Side-chain substitutions in a minibinder against a GNAT family acetyltransferase

The target was an acetyltransferase (GNAT) family protein from Rhodobacterales: MDGIVIAPVGTADIPLLDAALRQLATDLNDRYTADQATLAAAVCGPGADCLALLATRNGSPMGAVLAAPVFSTMRGGAGLYVSDLWVTESVRGKGLARRLLASALQHGTQRNAGHFLKLTVYRDNPGARAAYDRLGFTGQPDETNMTLTGPALENLKERP

The starting design was a minibinder of 63 residues: MSEEQKELIQELELLEKNYKGMMEILEIVKKEGNAEWLEKAMKIYKKGHEANMAEVKEELAKA

Modelled complex:
Amino acid sequence: MDGIVIAPVGTADIPLLDAALRQLATDLNDRYTADQATLAAAVCGPGADCLALLATRNGSPMGAVLAAPVFSTMRGGAGLYVSDLWVTESVRGKGLARRLLASALQHGTQRNAGHFLKLTVYRDNPGARAAYDRLGFTGQPDETNMTLTGPALENLKERP
Amino acid sequence: MSEEQKELIQELELLEKNYKGMMEILEIVKKEGNAEWLEKAMKIYKKGHEANMAEVKEELAKA
Repeated sequence: MDGIVIAPVGTADIPLLDAALRQLATDLNDRYTADQATLAAAVCGPGADCLALLATRNGSPMGAVLAAPVFSTMRGGAGLYVSDLWVTESVRGKGLARRLLASALQHGTQRNAGHFLKLTVYRDNPGARAAYDRLGFTGQPDETNMTLTGPALENLKERP
Repeated sequence: MSEEQKELIQELELLEKNYKGMMEILEIVKKEGNAEWLEKAMKIYKKGHEANMAEVKEELAKA
């Protein structure tokens, strides 16, 4: 045991979760636009629908996972979409990502969302792709992610 | 220098680098938001970091 403990994020942990997710966004050259109140409501608040875990050593964050349940008629049940998986540089390649995913799956199973794990990985991140391949994830080459945001999303809500 | 010693030195360097980066992020978050419980979390993080550095330094001294 390397002294790393994985536990669900409580209200007092939100600042450390936020910092971990900001570091992940920096590592991926992504934007980070969530604020702490929004993150806390998604993870800890009444009606929270996200699962968040922190891996810590002596209280220092070493990794994080953020996931949400998603139902799939094709797969015949509810699983977890893993939106964020972060491991700090000092402990990469030592199995912590696997431990975080396993713990997320355990908690997801308790919520009837343990039928599968799904995630996306950037095409320009072959290291992460290779790591997920070794864990047994399979790619979905016949699918394209599509997102509606901004004015187009607002227009759809109005149903003119 | 043994391979174990090189690995422990690298671990110390990465722990310090990661801690400094995270504390810079937390300082920004503190300025933007709710400082009360963040200050407690930052103190816990600092204490944990110091403990982690001490543990690795002890291992290095024995290597």

The site had a helical part, where the target's nonpolar Pro15, Leu16 and Ala19 lay beside the polar Arg22, Gln23 and Gln36. The rest consisted of strands and loops, running from Arg57 to Met62 and from Trp86 to Ser90. The binder met this surface with two helices.

All structures and binding outcomes described here were computed rather than measured. Each round compared a variant with the template, meaning the best design up to that point, and substitutions were carried forward only when the variant became the new template.

1. The substitution E11D shortened the binder's Glu11, which formed a salt bridge from helix 1 to the target's Arg57. Introduced into the binder, it lowered the predicted affinity, and the template stood. The variant could not be placed reliably on the target. Since the charge was unchanged, aspartate may simply have lacked the reach to pair with the arginine.

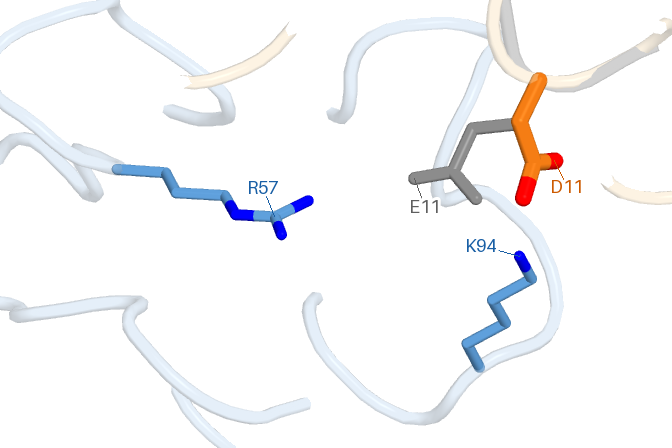
E11D, with the old side chain in gray, the new one in orange, and the target's Arg57 and Lys94 in blue. Dashes in these pictures mark polar contacts in a single prediction; some don't hold up in repeat predictions, and the text doesn't count them.

2. V29N, Y45W, N52Y and V56D were made together. The binder's Val29 had rested on target Arg22, and its Tyr45 on Ser60 and Pro61; its Asn52 had hydrogen-bonded to Arg57 and Asn58, while its Val56 grazed Arg57. For binding to the target, the set was predicted to be highly unfavorable, and it was dropped. No dependable model of the complex emerged. Loss of the Asn52 hydrogen bonds was a plausible cause, though not an isolated one.

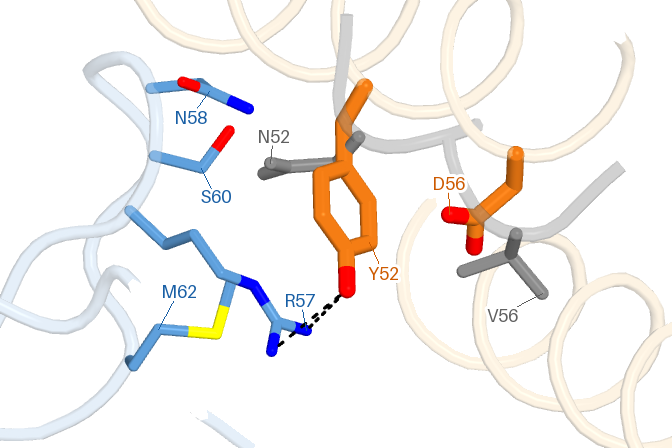
N52Y and V56D beside the target's Arg57, Asn58, Ser60 and Met62.

3. This round combined L14D, V29A, Y45Q and E55K. Besides Val29 and Tyr45, it replaced the binder's Leu14, which lay against target Glu89 and Ser90, and its Glu55, which paired with Arg57 and hydrogen-bonded to Asn58. Given these changes, the binder was expected to bind far worse, and none was kept. Its position was uncertain, but an aspartate near target Glu89 and a lysine near target Arg57 could each have caused repulsion.

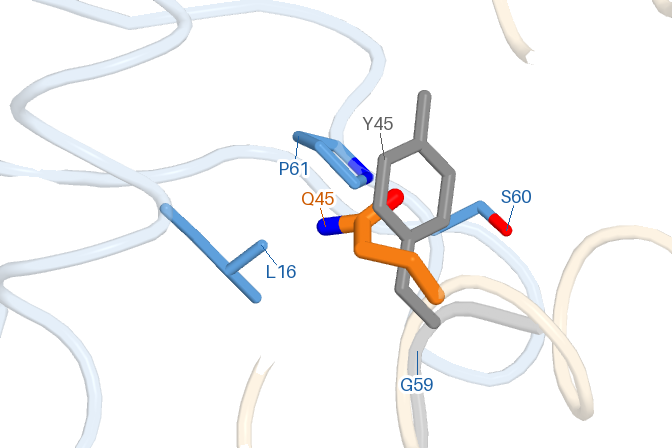
Y45Q, with the variant laid onto the earlier design's pose, near the target's Leu16, Gly59, Ser60 and Pro61.

4. L26F, L38F, A51L and E55P replaced binder residues that touched, respectively, the target's Ala19, Pro15, Asn58, and both Arg57 and Asn58. Computed binding strength was lower than for the template, which was retained. The model gave no trustworthy contacts. Proline would remove a salt bridge and could distort helix 2, and the larger side chains might crowd the surface, but these effects could not be separated.

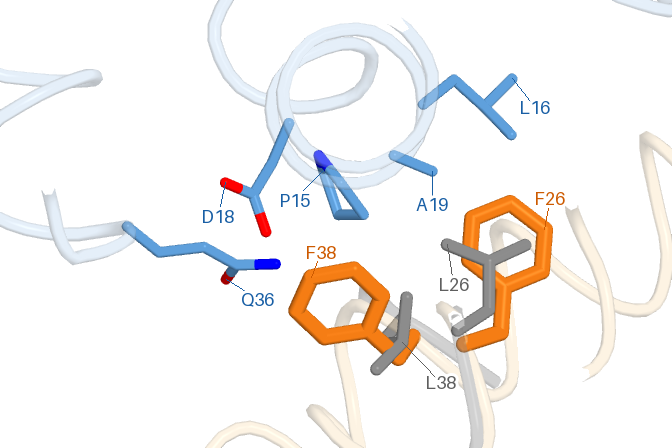
L38F and L26F, superimposed on the earlier design's pose, with the target's Pro15, Leu16, Ala19 and Gln36.

5. The binder was altered by I25N in helix 1, where isoleucine had leaned on the target's Arg22 and Gln23. Its predicted grip was greatly tightened, and the variant became the template. Asn25 lay against target Ala19 and Arg22 and hydrogen-bonded to Gln23 and the backbone of Ala19. Nearby, binder Leu26 reached target Pro15, binder Ile28 met Arg22, and binder Val29 moved from Arg22 to Asp18. The amide probably satisfied polar groups that a hydrocarbon could only cover.

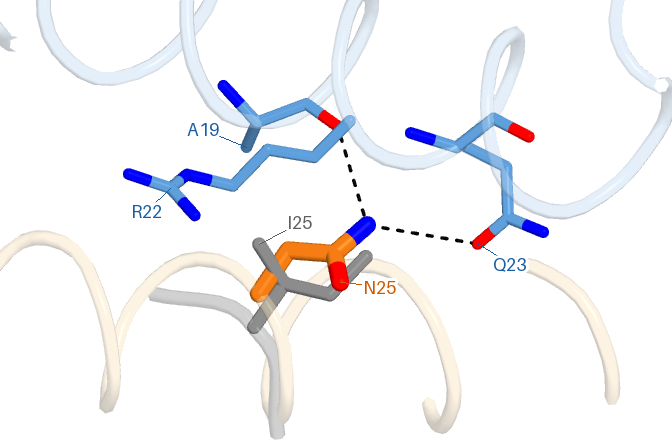
I25N beside the target's Ala19, Arg22 and Gln23.

6. A51G removed the methyl group with which the binder's Ala51, in helix 2, touched target Asn58. Upon this substitution, the complex was predicted to form about as readily, so the template was unchanged. Gly51 made only faint contact with Asn58, suggesting that the methyl group had contributed little.

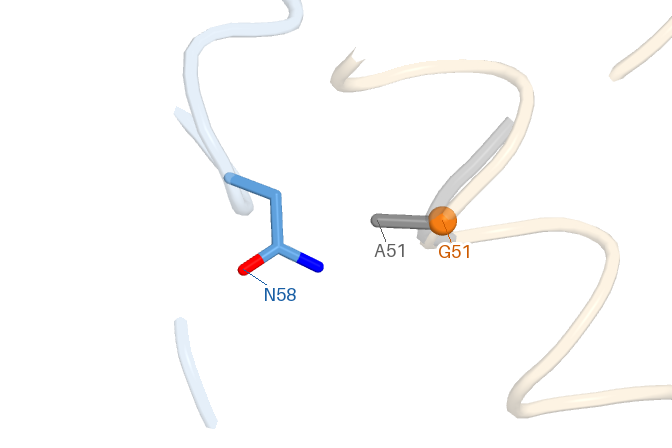
A51G beside the target's Asn58.

7. N18Y, M22W, A41F and V56Q came as a group. The binder's Asn18 had hydrogen-bonded to target Thr88, and its Met22 had nestled among Ala19, Ala20, Pro61 and Trp86; its Ala41 had covered Pro15 and Leu16, and its Val56 had brushed Arg57. Together they severely compromised the predicted affinity and were discarded. No reliable binding geometry was found. The new aromatic rings may have been too bulky for positions already close to the target.

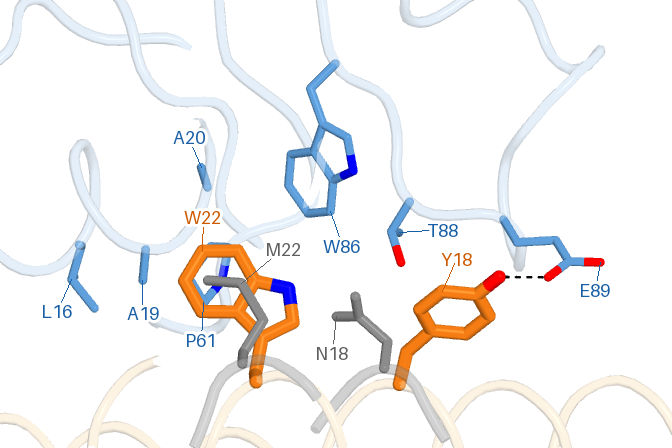
M22W and N18Y among the target's Ala19, Ala20, Pro61, Trp86 and Thr88.

8. N25L replaced the binder asparagine that hydrogen-bonded to target Gln23 and the Ala19 backbone. The modelled effect on binding was strongly unfavorable, and Asn25 stayed. Leu25 touched only target Arg22. Among other shifts, binder Met22 lost target Ala20 and Pro61, and binder Leu26 lost Pro15. Leucine and isoleucine had both fared much worse than an amide of similar size, which pointed to hydrogen bonding as the requirement here.

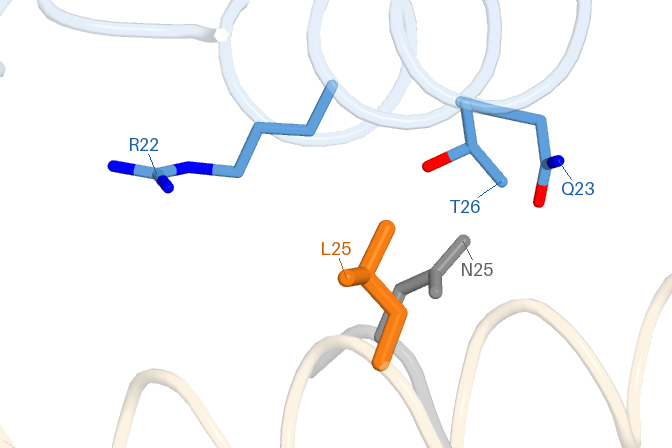
N25L, with the old binder laid onto the new pose, near the target's Arg22, Gln23 and Thr26.

9. This round joined E11Q, I28Y, Y45F and N52H. The binder's Glu11 and Asn52 had both engaged target Arg57, with Asn52 also bonding to Asn58; its Ile28 had touched Arg22, and its Tyr45 had covered Leu16, Ser60 and Pro61. So modified, the binder was expected to bind much more weakly, and the template stood. Its placement was unresolved, but disturbing the partners of Arg57 offered an explanation consistent with round 1.

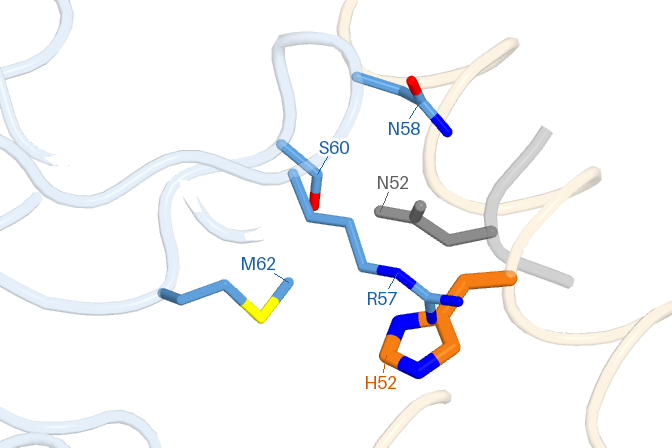
N52H beside the target's Arg57, Asn58, Ser60 and Met62.

10. L15R, N18D, A41R and N52Q changed binder residues that contacted, in turn, the target's Ser90, Thr88, Pro15 with Leu16, and Arg57 with Asn58. Predicted binding strength fell far below that of the template, and the set was rejected. The binder shifted, losing the salt bridge from its Glu11 to target Arg57. Its Asp18 hydrogen-bonded along target Thr88 to Ser90 but approached Glu89, and its Arg15 approached Arg57. Its Arg41 made only glancing contacts and its Gln52 no stable ones. Like-charge repulsion and the lost bonds to Arg57 probably outweighed the new hydrogen bonds.

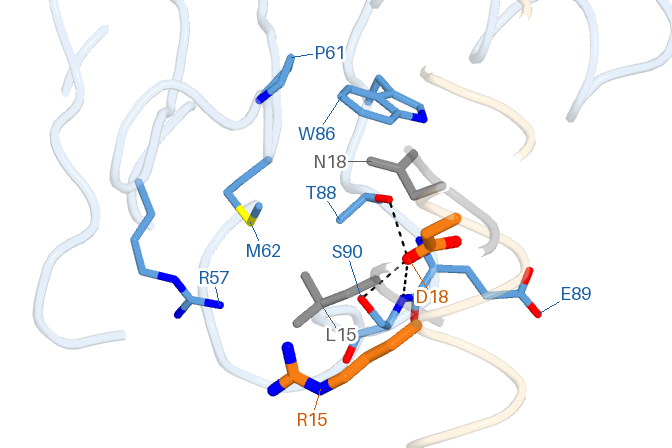
N18D and L15R with the target's Arg57, Thr88, Glu89 and Ser90.

11. The binder was changed by L38T in helix 2, where leucine had scarcely reached target Pro15. Its modelled hold became much tighter, and this variant became the template. Thr38 settled against Pro15 and hydrogen-bonded to target Gln36. The neighboring binder Trp37 gained contact with Gln36 and a hydrogen bond to the backbone of target Thr11, while binder Val29 replaced Ile28 against target Arg22. The smaller, partly polar side chain apparently fitted better, though this round could not distinguish shape from hydrogen bonding.

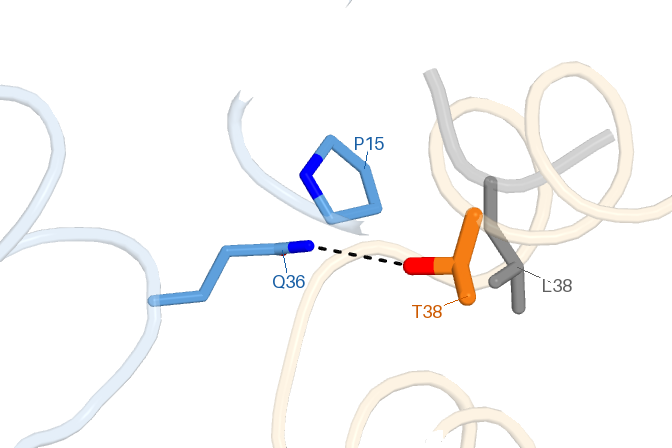
L38T beside the target's Pro15 and Gln36.

12. Y45V removed the binder's aromatic ring from target Leu16, Ser60 and Pro61. With this substitution, the complex was computed to form about as readily, and the template was kept. Val45 made a backbone hydrogen bond to Ser60, binder Ile44 met target Gly59, and binder Asn18 bonded to the Pro61 backbone. Losses included the bond from binder Trp37 to target Thr11. The ring seemed dispensable, perhaps because gains and losses balanced.

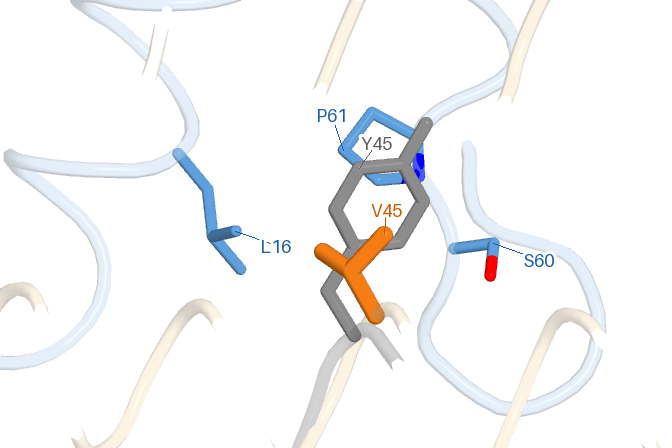
Y45V beside the target's Leu16, Ser60 and Pro61.

13. W37L replaced the binder tryptophan that spanned target Thr11, Ile14, Pro15 and Gln36 and bonded to the Thr11 backbone. In the binder, it left predicted affinity roughly conserved, and the template stood. Leu37 still touched Thr11 and Pro15, but the hydrogen bond from binder Thr38 to target Gln36 disappeared. Neither the large ring nor that bond appeared essential, making fit against Pro15 the likelier merit of Thr38.

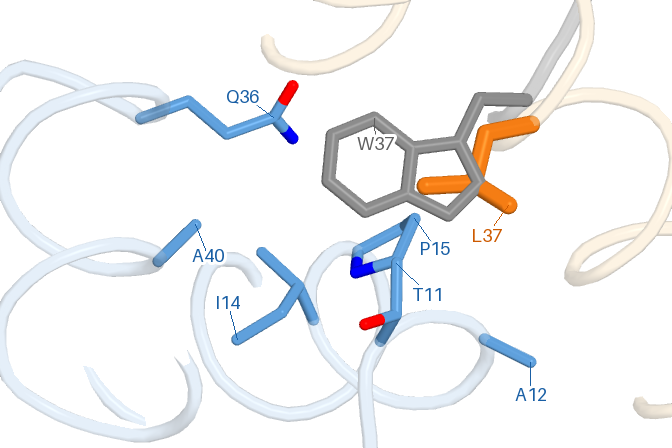
W37L among the target's Thr11, Ala12, Ile14, Pro15 and Gln36.

14. G48N added a side chain to helix 2, where the binder's Gly48 had only skimmed target Asn58 and Ser60. The predicted effect was unfavorable, and glycine was retained. Asn48 lay against target Asn58 and Gly59. Elsewhere some contacts formed, but the binder's Leu15, Met22 and Val29 lost the target's Ser90, Trp86 and Pro15, respectively. Added bulk against this loop may have changed how the whole binder sat.

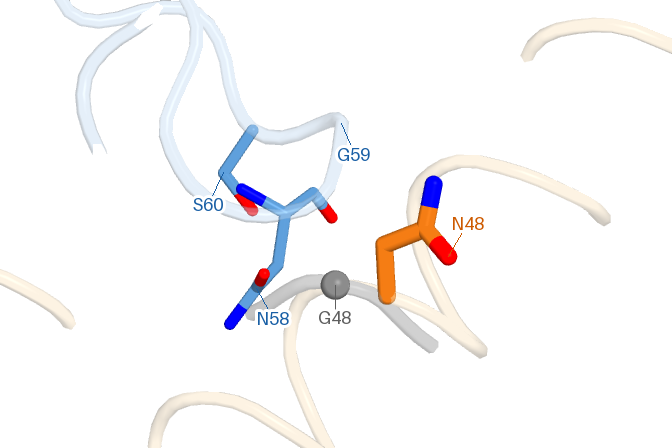
G48N beside the target's Asn58, Gly59 and Ser60.

15. S2T and N18G were combined with W37L and Y45V. The binder's Ser2, in a loop, had no lasting target contact, its Asn18 hydrogen-bonded to target Thr88, and its Trp37 and Tyr45 covered the patches around Pro15 and Pro61. Given this set, the binder was expected to bind better, and it became the template. Thr2 stayed free, Gly18 hardly met target Thr88, Leu37 rested on target Ala12 and Pro15, and Val45 made a backbone hydrogen bond to target Ser60. Since W37L and Y45V had each been about neutral alone, the gain presumably came from the other substitutions or from the combination. The contacts did not explain it.

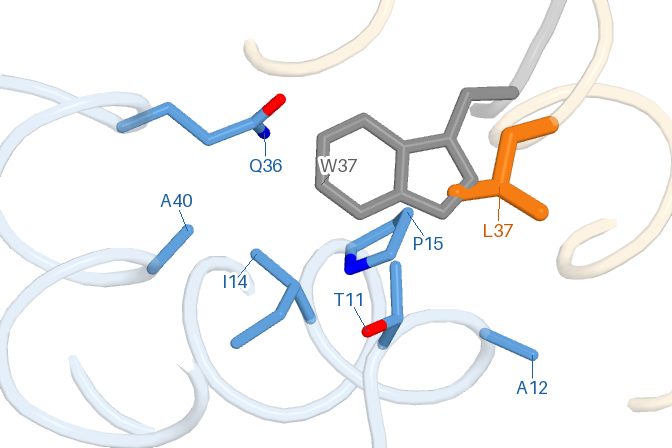
W37L with the target's Thr11, Ala12, Ile14, Pro15 and Gln36.

16. I28E, L37Q, A41L and I44V were made together. The binder's Ile28 had grazed target Arg22, its Leu37 had touched Ala12 and Pro15, its Ala41 had met Leu16, and its Ile44 had met Gly59. Computed binding strength was about level with the template, which stayed. Glu28 remained marginal and Val44 kept its contact, while Gln37 bonded to the backbone of target Ala12 and Leu41 covered target Pro15 and Leu16. These gains may have been offset by the loss of backbone hydrogen bonds from binder Val45 and His49 to target Ser60.

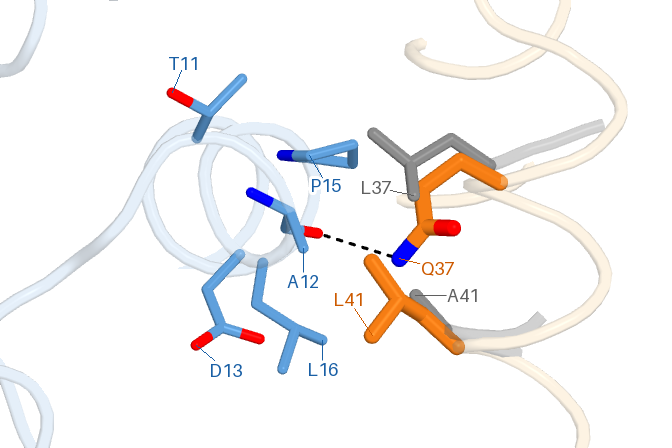
L37Q and A41L near the target's Ala12, Pro15 and Leu16.

17. The binder was altered by M22Q in helix 1, where methionine had lain against target Ala19, Pro61 and Trp86. Its predicted grip stayed much as it was, and the substitution was not adopted. Gln22 only brushed those residues and target Ala20 and Gln23, suggesting that close nonpolar contact here added little.

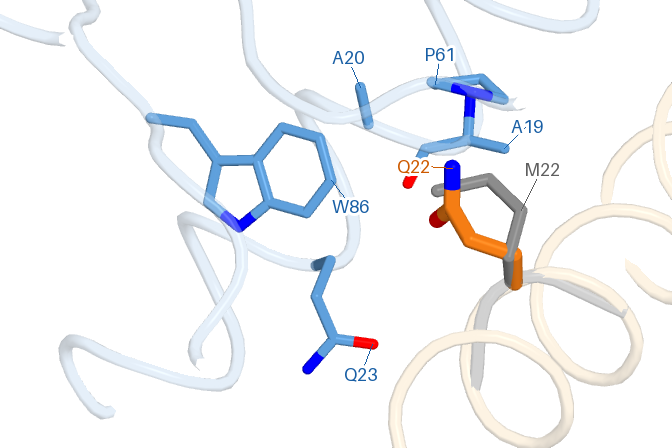
M22Q among the target's Ala19, Ala20, Gln23, Pro61 and Trp86.

The best design overall came from round 15. It carried S2T, N18G, I25N, W37L, L38T and Y45V, had a confidently modelled interface, and was predicted to bind far better than the start. Its sequence was: MTEEQKELIQELELLEKGYKGMMENLEIVKKEGNAELTEKAMKIVKKGHEANMAEVKEELAKA

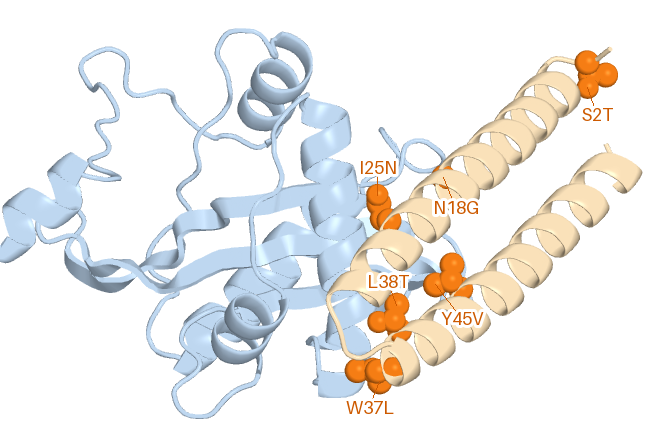
The whole final complex, with the target in pale blue, the binder in pale orange, and side chains that differ from the start as orange spheres.

The predictions most clearly favored compact polar side chains against the target's helical patch: asparagine at binder position 25, bonding to target Gln23 and the Ala19 backbone, and threonine at 38, fitting against target Pro15. The binder's Leu26 and Val29 supplied nonpolar contact around them. At target Arg57, glutamate was favored over aspartate at binder position 11. Every variant that replaced the binder's Asn52 or Glu55, the other partners of that arginine, also fared worse, although neither was changed alone. At target Glu89, the best design kept nonpolar contact from its Leu14 and a salt bridge from its Lys17.

The predictions tolerated smaller side chains at binder positions 37, 45 and 51, glutamine at 22 and, in combination, glycine at 18. They disfavored leucine or isoleucine at 25, leucine at 38, and asparagine in place of the binder's Gly48. On the weaker evidence of grouped substitutions, they also argued against like charges near target Arg57 or Glu89, proline within helix 2, and new aromatic bulk where the binder already lay close to the target.